The problem at this site is to cover nonpolar side chains spread over a helix, a strand and the chain's tail while accommodating the backbone groups and charges among them. The target is large ribosomal subunit protein uL23m from Planctomycetota, possibly one domain of it, and the binder is a 116-residue nanobody. Every complex here is a model, and every binding outcome is predicted from such models, not measured.

Target sequence: MHLANTRNAYSFEVHPKSNKIQIRSAVEQLYNVKVLEVRTANIKGKPRRRGRFIGLTRHWKKAVVVLHKDNRIDLF

Starting binder: QLQLVESGGGLVQAGGSLRLSCTASGSTIRMGWFRQGPGKEREFVAVIAVVLGLKYYVDSVKGRFTISRDNAKNTLYLQMNSLKSEDTAVYYCAARSADPYQENYWGKGTRVTVSS

In silico complex, binder last:
């Protein structure tokens, strides 16, 4: 399924310790595609209330991976 | 040959939760979930790769479903929260094997019904 709209880009959740070089290599090998760009962002936990307690949700890393125009991620 | 065995399907009220499991008989490079609702084509739900734990979700389930894997048990999970009637489907486990042929394998499916 092709999920990119205007930029042929896919958003992944990745391990927080991953860097852009590792993410590019993993996506290219796993999906046999050419990656043009990797952007990452650390997503902070959000406050949430559980009765009288307030805590944070888990932090995670988002990776936006932009593919060559002729490539698509084939999920299976 | 890789075998996949799903479990955890059932009947649940809207707003409820279910956790699906899938145990693989061998090593995989990625595993995921697809679903087929009544009268619809099979659609992608989520995938997790062994490398870096890369996870990808279809937009309709983001924030509600969480894919995860227990490497020691070779078991894939799908935690489904805030279930809606449109989530009603047969859910299929899928995997790409880690052997040199890297073939795709499918489970027989587990039925999830979400009642209003």
């Amino acid at each position: 399924m092709h999920l990119a709209n205007t930029r042929n880009a896919y958003s992944f959740e990745v391990h927080p310790k991953s860097n852009k070089i590792q993410i590019r290599s993993a996506v290219e090998q796993l999906y046999n595609v050419k990656v043009l760009e990797v952007r990452t962002a650390n997503i902070k936990g959000k406050p949430r209330r559980r009765g009288r307690f307030i805590g944070l949700t888990r932090h995670w890393k988002k990776a936006v991976v932009v593919l060559h125009k002729d490539n698509r991620i084939d999920l299976f | 040959q890789l075998q996949l065995v799903e479990s955890g399907g059932g009947l649940v009220q809207a707003g409820g939760s279910l956790r699906l499991s899938c145990t693989a008989s061998g090593s995989t490079i990625r595993m995921g979930w697809f679903r087929q609702g009544p009268g619809k084509e099979r659609e992608f739900v989520a995938v997790i790769a062994v490398v870096l734990g890369l996870k990808y979700y279809v937009d309709s389930v983001k924030g509600r479903f969480t894919i995860s894997r227990d490497n020691a048990k070779n078991t894939l999970y799908l935690q489904m929260n805030s279930l809606k009637s449109e989530d009603t489907a047969v859910y299929y486990c899928a995997a790409r094997s880690a052997d040199p042929y890297q073939e795709n394998y499918w489970g027989k499916g587990t039925r999830v019904t979400v009642s209003s």

Numbering runs sequentially along each chain and follows no antibody scheme. Each trial is compared with the parent sequence, meaning the best design so far.

Trial 1, p.Tyr56Gly, removes a ring at the end of the binder's CDR2 that lies against target Tyr10, Ser11, Phe12 and Leu75. The bottom line is far poorer predicted binding. The variant has no reliable placement on the target, plausibly because glycine cannot span strand and tail as the ring does.

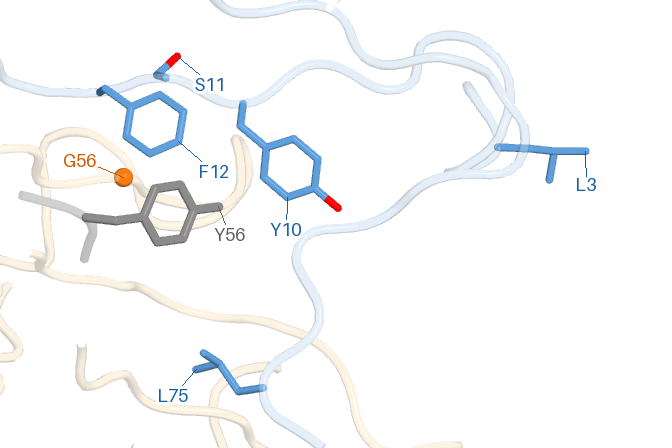
The p.Tyr56Gly site, with the old side chain in gray, the new residue in orange and target Leu3, Tyr10, Ser11, Phe12 and Leu75 in blue. In every panel, a dashed line is a polar contact in that particular model; the description keeps to bonds found in a majority of the models.

Trial 2, p.Ala94Met, lengthens a side chain at the base of CDR3 that touches the target's terminal Phe76. Should the binder carry it, affinity is expected to fall. No dependable complex emerges, but methionine may reach too far for the space beside that ring.

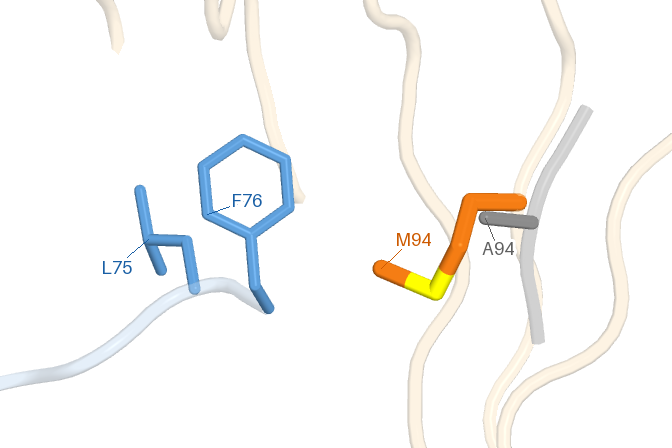
Binder p.Ala94Met beside target Leu75 and Phe76.

Trial 3, p.Arg30Ala, shortens a CDR1 arginine that hydrogen-bonds to the backbone of target Leu30 and rests against target Tyr31 and Phe76. Relative to the parent sequence, the modeled association weakens. The new contacts are uncertain, though a methyl group presumably replaces neither the hydrogen bond nor the long packing surface.

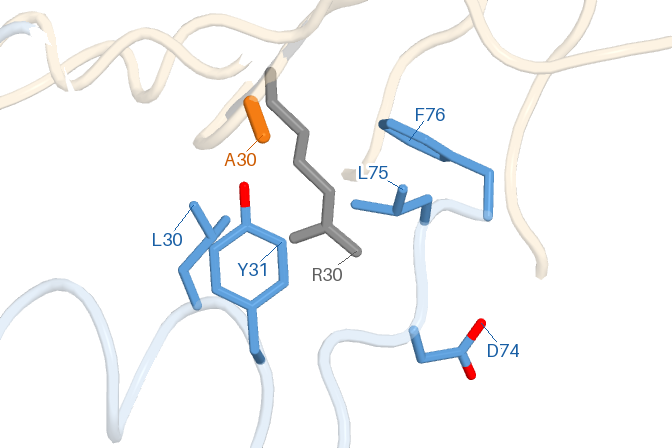
Binder p.Arg30Ala with target Leu30, Tyr31, Asp74, Leu75 and Phe76.

Trial 4, p.Tyr56His, puts a different ring where tyrosine meets target Tyr10, Ser11, Phe12 and Leu75. With this substitution, predicted binding suffers. The bound arrangement is unresolved, but a milder loss than with glycine suggests that a smaller, more polar ring does part of tyrosine's job.

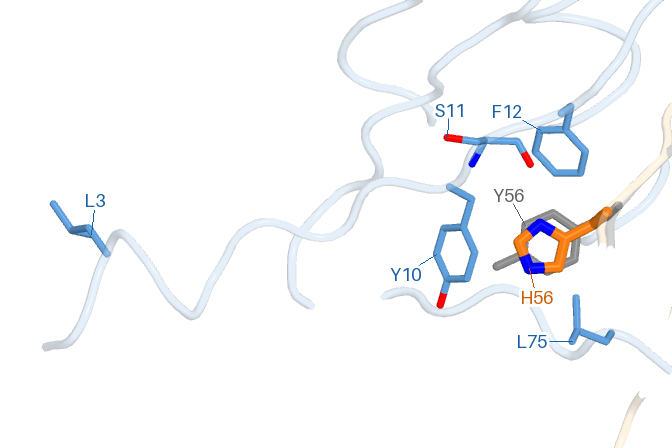
Binder p.Tyr56His with target Tyr10, Ser11, Phe12 and Leu75.

Trial 5, p.Arg30Pro, again replaces the arginine that links target Leu30, Tyr31 and Phe76. The upshot is poorer computed binding. There is no trustworthy structure to inspect, but proline cannot donate a hydrogen bond and probably lacks the reach to join helix and tail.

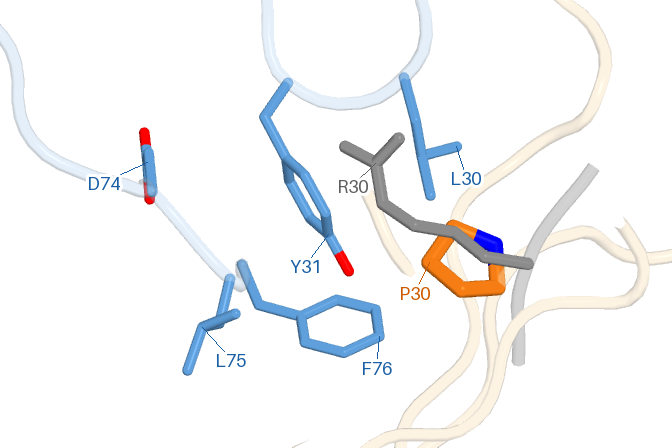
Binder p.Arg30Pro near target Leu30, Tyr31 and Phe76.

Trial 6, p.Leu54Ile, moves the branch point of a CDR2 side chain that sits against target Val14. If the binder carries it, predicted affinity drops. The model settles on no clear arrangement. Since size and hydrophobicity hardly change, branching next to the backbone is the likely difficulty.

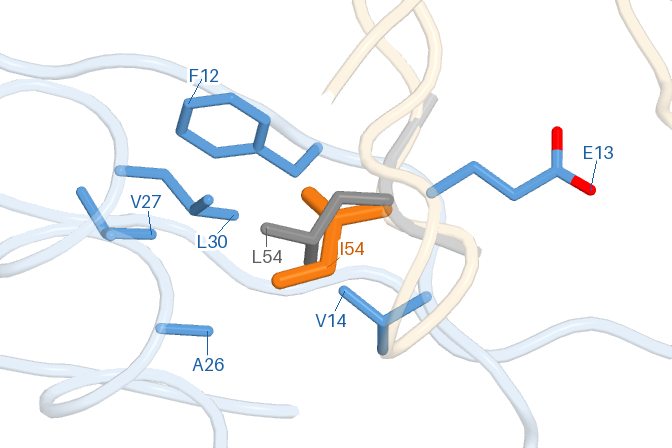
Binder p.Leu54Ile among target Phe12, Val14, Ala26, Val27 and Leu30.

Trial 7, p.Leu54Asp, swaps the same leucine beside target Val14 for a short acidic residue. Compared with the parent sequence, the predicted association is much weaker. Aspartate's contacts cannot be assigned, but stripping water from a carboxylate in these nonpolar surroundings is probably costly.

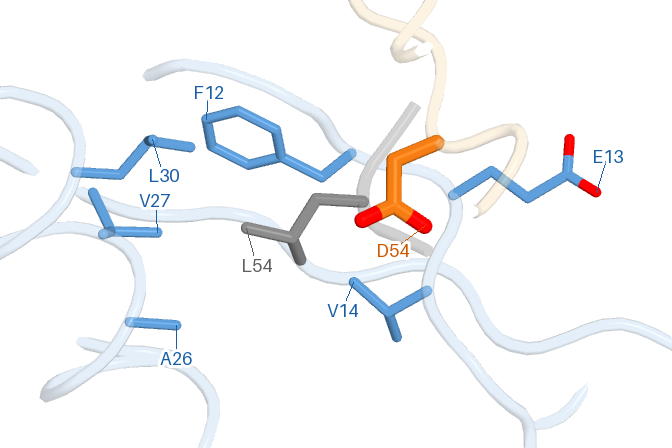
Binder p.Leu54Asp with target Phe12, Glu13, Val14 and Val27.

Trial 8, p.Gly32Arg, adds a long, charged side chain just after CDR1, where glycine only grazes target Phe76. Here, modeled binding suffers badly. No convincing complex forms, perhaps because arginine takes up room that the target's ring needs.

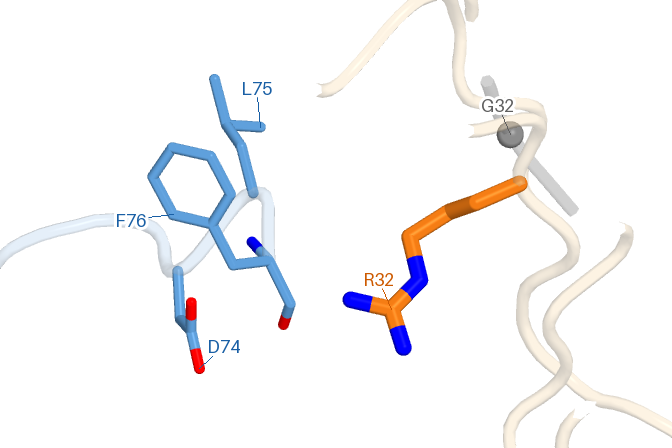
Binder p.Gly32Arg beside target Asp74, Leu75 and Phe76.

Trial 9, p.Lys55Arg, changes a CDR2 lysine that meets target Glu13 through packing, a salt bridge and a hydrogen bond between backbones. On balance, predicted binding is about the same, and the parent sequence keeps lysine. Arginine retains the backbone bond, loses the salt bridge and packing, and lies near the like-charged target Arg58, while binder Ile29 gains contact with target Leu30. The retained bond and added contact may cushion the losses.

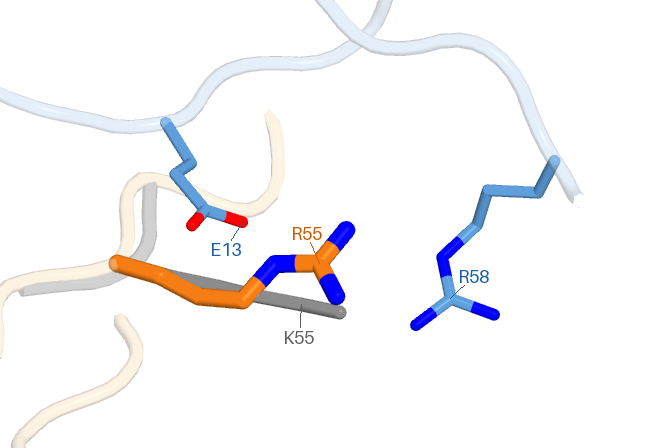
Binder p.Lys55Arg with target Glu13 and Arg58.

Trial 10, p.Leu54Tyr, introduces an aromatic ring where leucine touches target Val14. Should the binder carry it, affinity is predicted to fall steeply. The variant cannot be placed with confidence, but a broad, rigid ring may fit poorly between the target's strand and helix.

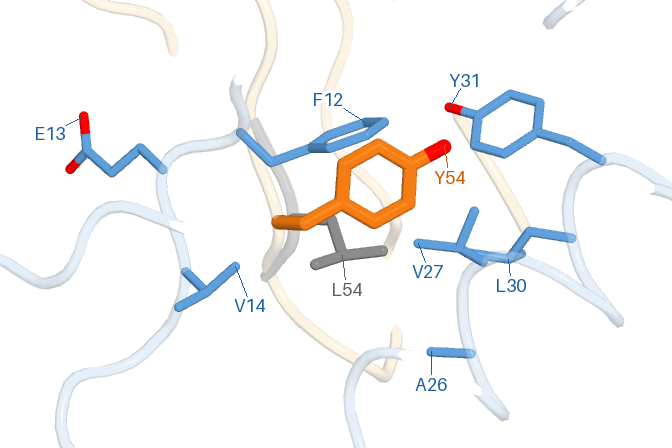
Binder p.Leu54Tyr laid onto the parent sequence's pose, with target Phe12, Val14, Val27, Leu30 and Tyr31.

Trial 11, p.Ala49Thr, enlarges a CDR2 alanine that contacts Leu30 on the target helix. Against the parent sequence, the computed association weakens. The geometry remains uncertain, though threonine may crowd a close contact or bury its hydroxyl without a partner.

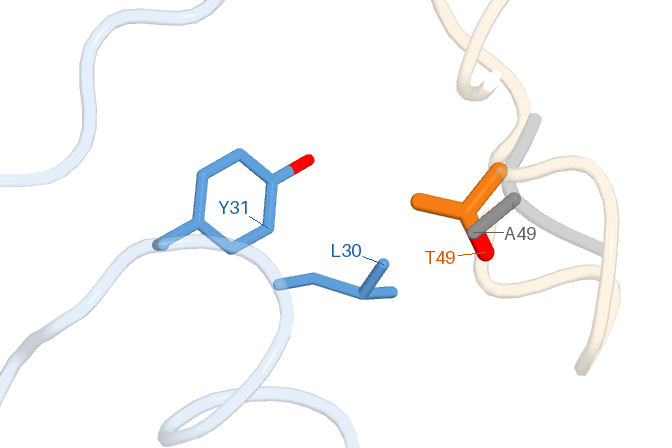
Binder p.Ala49Thr beside target Leu30 and Tyr31.

Trial 12, p.Ala94Ile, puts a branched hydrocarbon where alanine meets target Phe76. In this case predicted binding improves, and the substitution enters the parent sequence. Ile94 still touches Phe76, binder Asn104 now does too, and binder Arg30 adds a hydrogen bond to the backbone of target Leu75. Isoleucine, more compact than methionine, seems to help seat the target's tail.

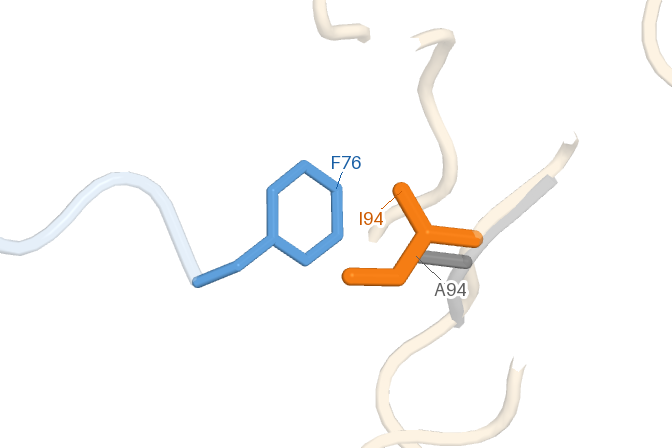
Binder p.Ala94Ile next to target Phe76.

Trial 13, p.Leu52Ser, replaces a CDR2 leucine lying across Gln22, Ile23 and Ala26 of the target helix. The net result is far poorer predicted binding. No reliable contacts can be read, but small, polar serine probably leaves that stretch of helix uncovered.

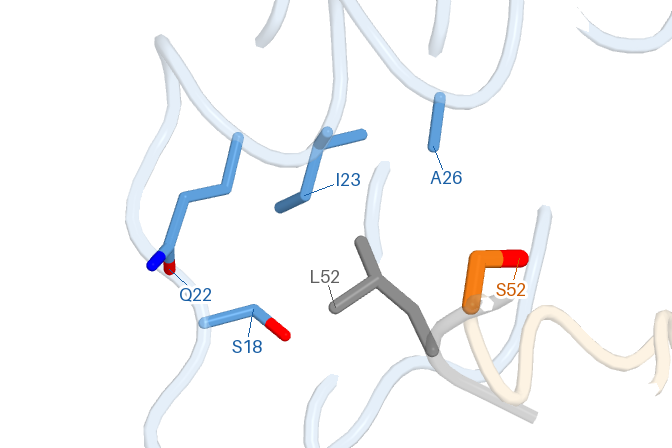
Binder p.Leu52Ser with target Ser18, Gln22, Ile23 and Ala26.

Trial 14, p.Leu54Met, substitutes an unbranched chain for the leucine, which in the current parent sequence touches target Phe12 and Val14. If the binder carries it, affinity is expected to rise, so it is kept alongside p.Ala94Ile. Met54 holds both contacts and reaches target Val27, while binder Leu52 picks up target Ser18. A slender, flexible, nonpolar chain apparently enters the gap between strand and helix better than the other residues tried.

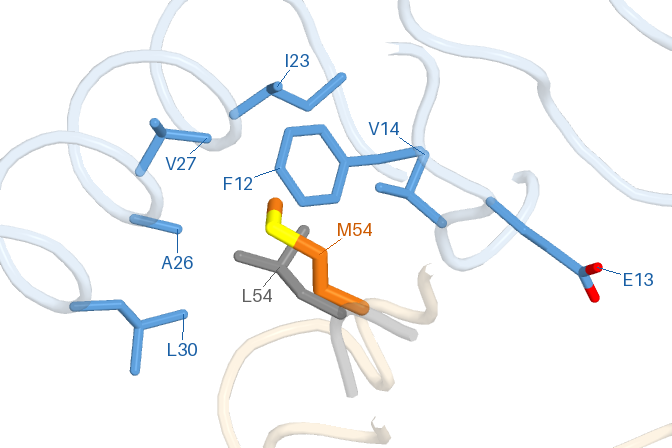
Binder p.Leu54Met among target Phe12, Val14, Ile23 and Val27.

Trial 15, p.Arg30Val, removes an arginine that now bonds to the backbones of target Leu30 and Leu75 while lying against Tyr31 and Phe76. Relative to the parent sequence, the modeled association weakens sharply. Valine touches target Leu30 and Phe76 but loses both hydrogen bonds and the Tyr31 contact. Elsewhere, binder Val47 gains target Leu75 and binder Tyr56 loses target Tyr10. Nonpolar contact alone seems a poor replacement for arginine's bridge.

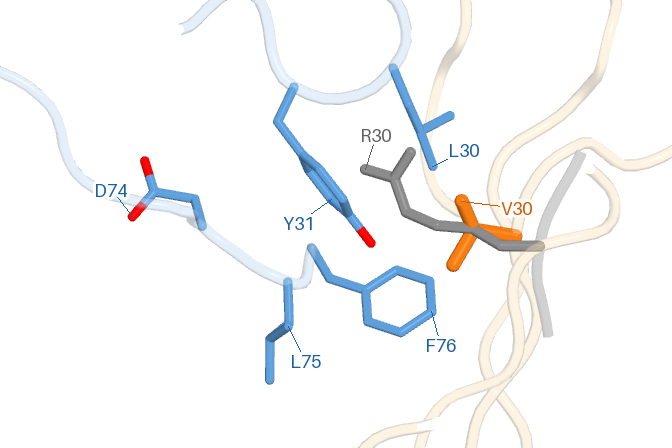
Binder p.Arg30Val with target Leu30, Tyr31, Leu75 and Phe76.

Trial 16 repeats p.Arg30Ala in the updated parent sequence, where arginine engages target Leu30, Tyr31, Leu75 and Phe76. This time, predicted binding suffers severely. Alanine keeps only the Phe76 contact. The penalty may exceed that in trial 3 because there is now a second hydrogen bond to lose.

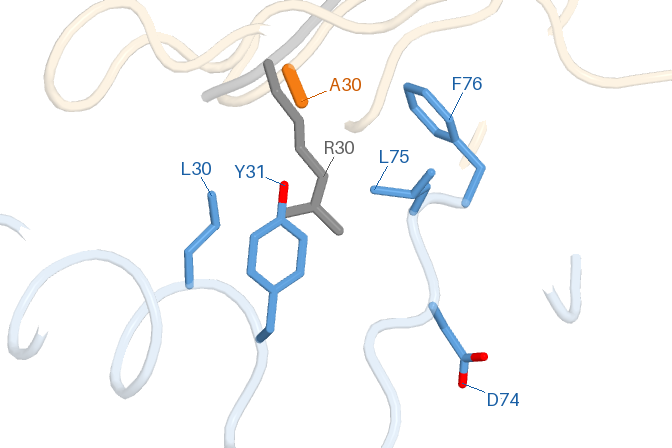
Binder p.Arg30Ala near target Leu30, Tyr31, Leu75 and Phe76.

Trial 17, p.Gly53Asp, adds an acidic side chain to a CDR2 glycine that only brushes target Glu13. The bottom line is improved predicted binding, and the substitution is kept. Asp53 makes just glancing contact with target Glu13, Val14 and His15, so the contacts do not explain the gain. An effect on loop shape is one possibility.

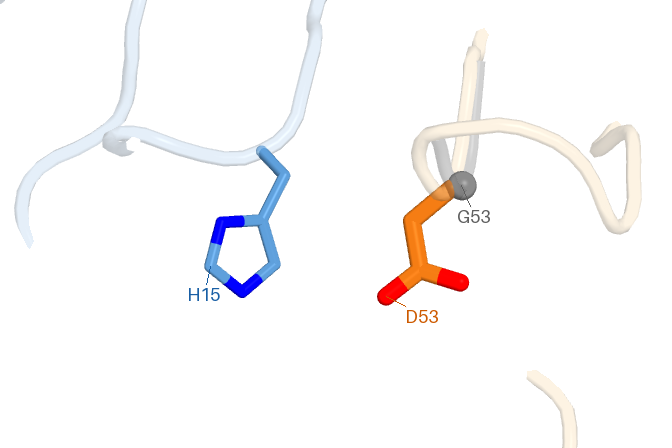
Binder p.Gly53Asp near target His15.

The best design overall is p.Gly53Asp + p.Leu54Met + p.Ala94Ile. It is predicted to bind far better than the starting nanobody, with moderate confidence in the modeled interface.

Final binder: QLQLVESGGGLVQAGGSLRLSCTASGSTIRMGWFRQGPGKEREFVAVIAVVLDMKYYVDSVKGRFTISRDNAKNTLYLQMNSLKSEDTAVYYCIARSADPYQENYWGKGTRVTVSS

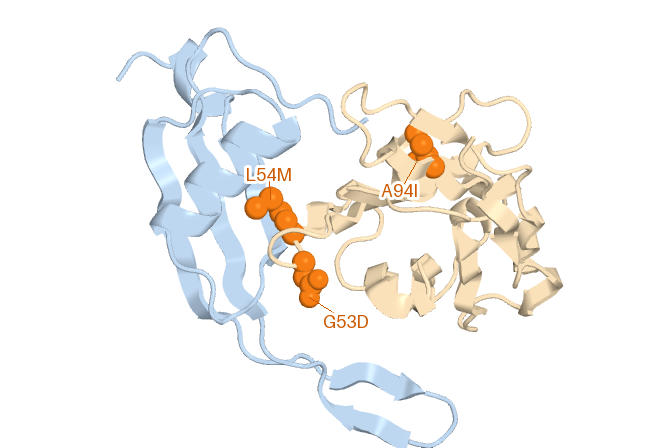
The whole final complex, with the target in pale blue, the binder in pale orange and the side chains that differ from the start as orange spheres.

The predictions favor a binder that holds the target's helix, strand and tail together. Two binder residues bridge these elements: Arg30 hydrogen-bonds to the backbone of both helix and tail, and Tyr56 lays a large ring across strand and tail. Around target Phe76, the models prefer compact, branched isoleucine at binder position 94 and glycine over arginine at 32. Binder Phe34, Phe44 and Val47 also line the tail, though they are untested.

Along the helix and strand, the favored binder has small Ala49, hydrophobic Leu52 and flexible, nonpolar Met54. Its position 55 accepts lysine or arginine, both of which keep the backbone bond to target Glu13, and aspartate is preferred to glycine at 53 for unclear reasons. The predictions argue against shortening binder residues 30 or 56, making 52 small and polar, placing threonine at 49 or long chains at 32 or 94, and giving 54 an acidic, aromatic or beta-branched side chain.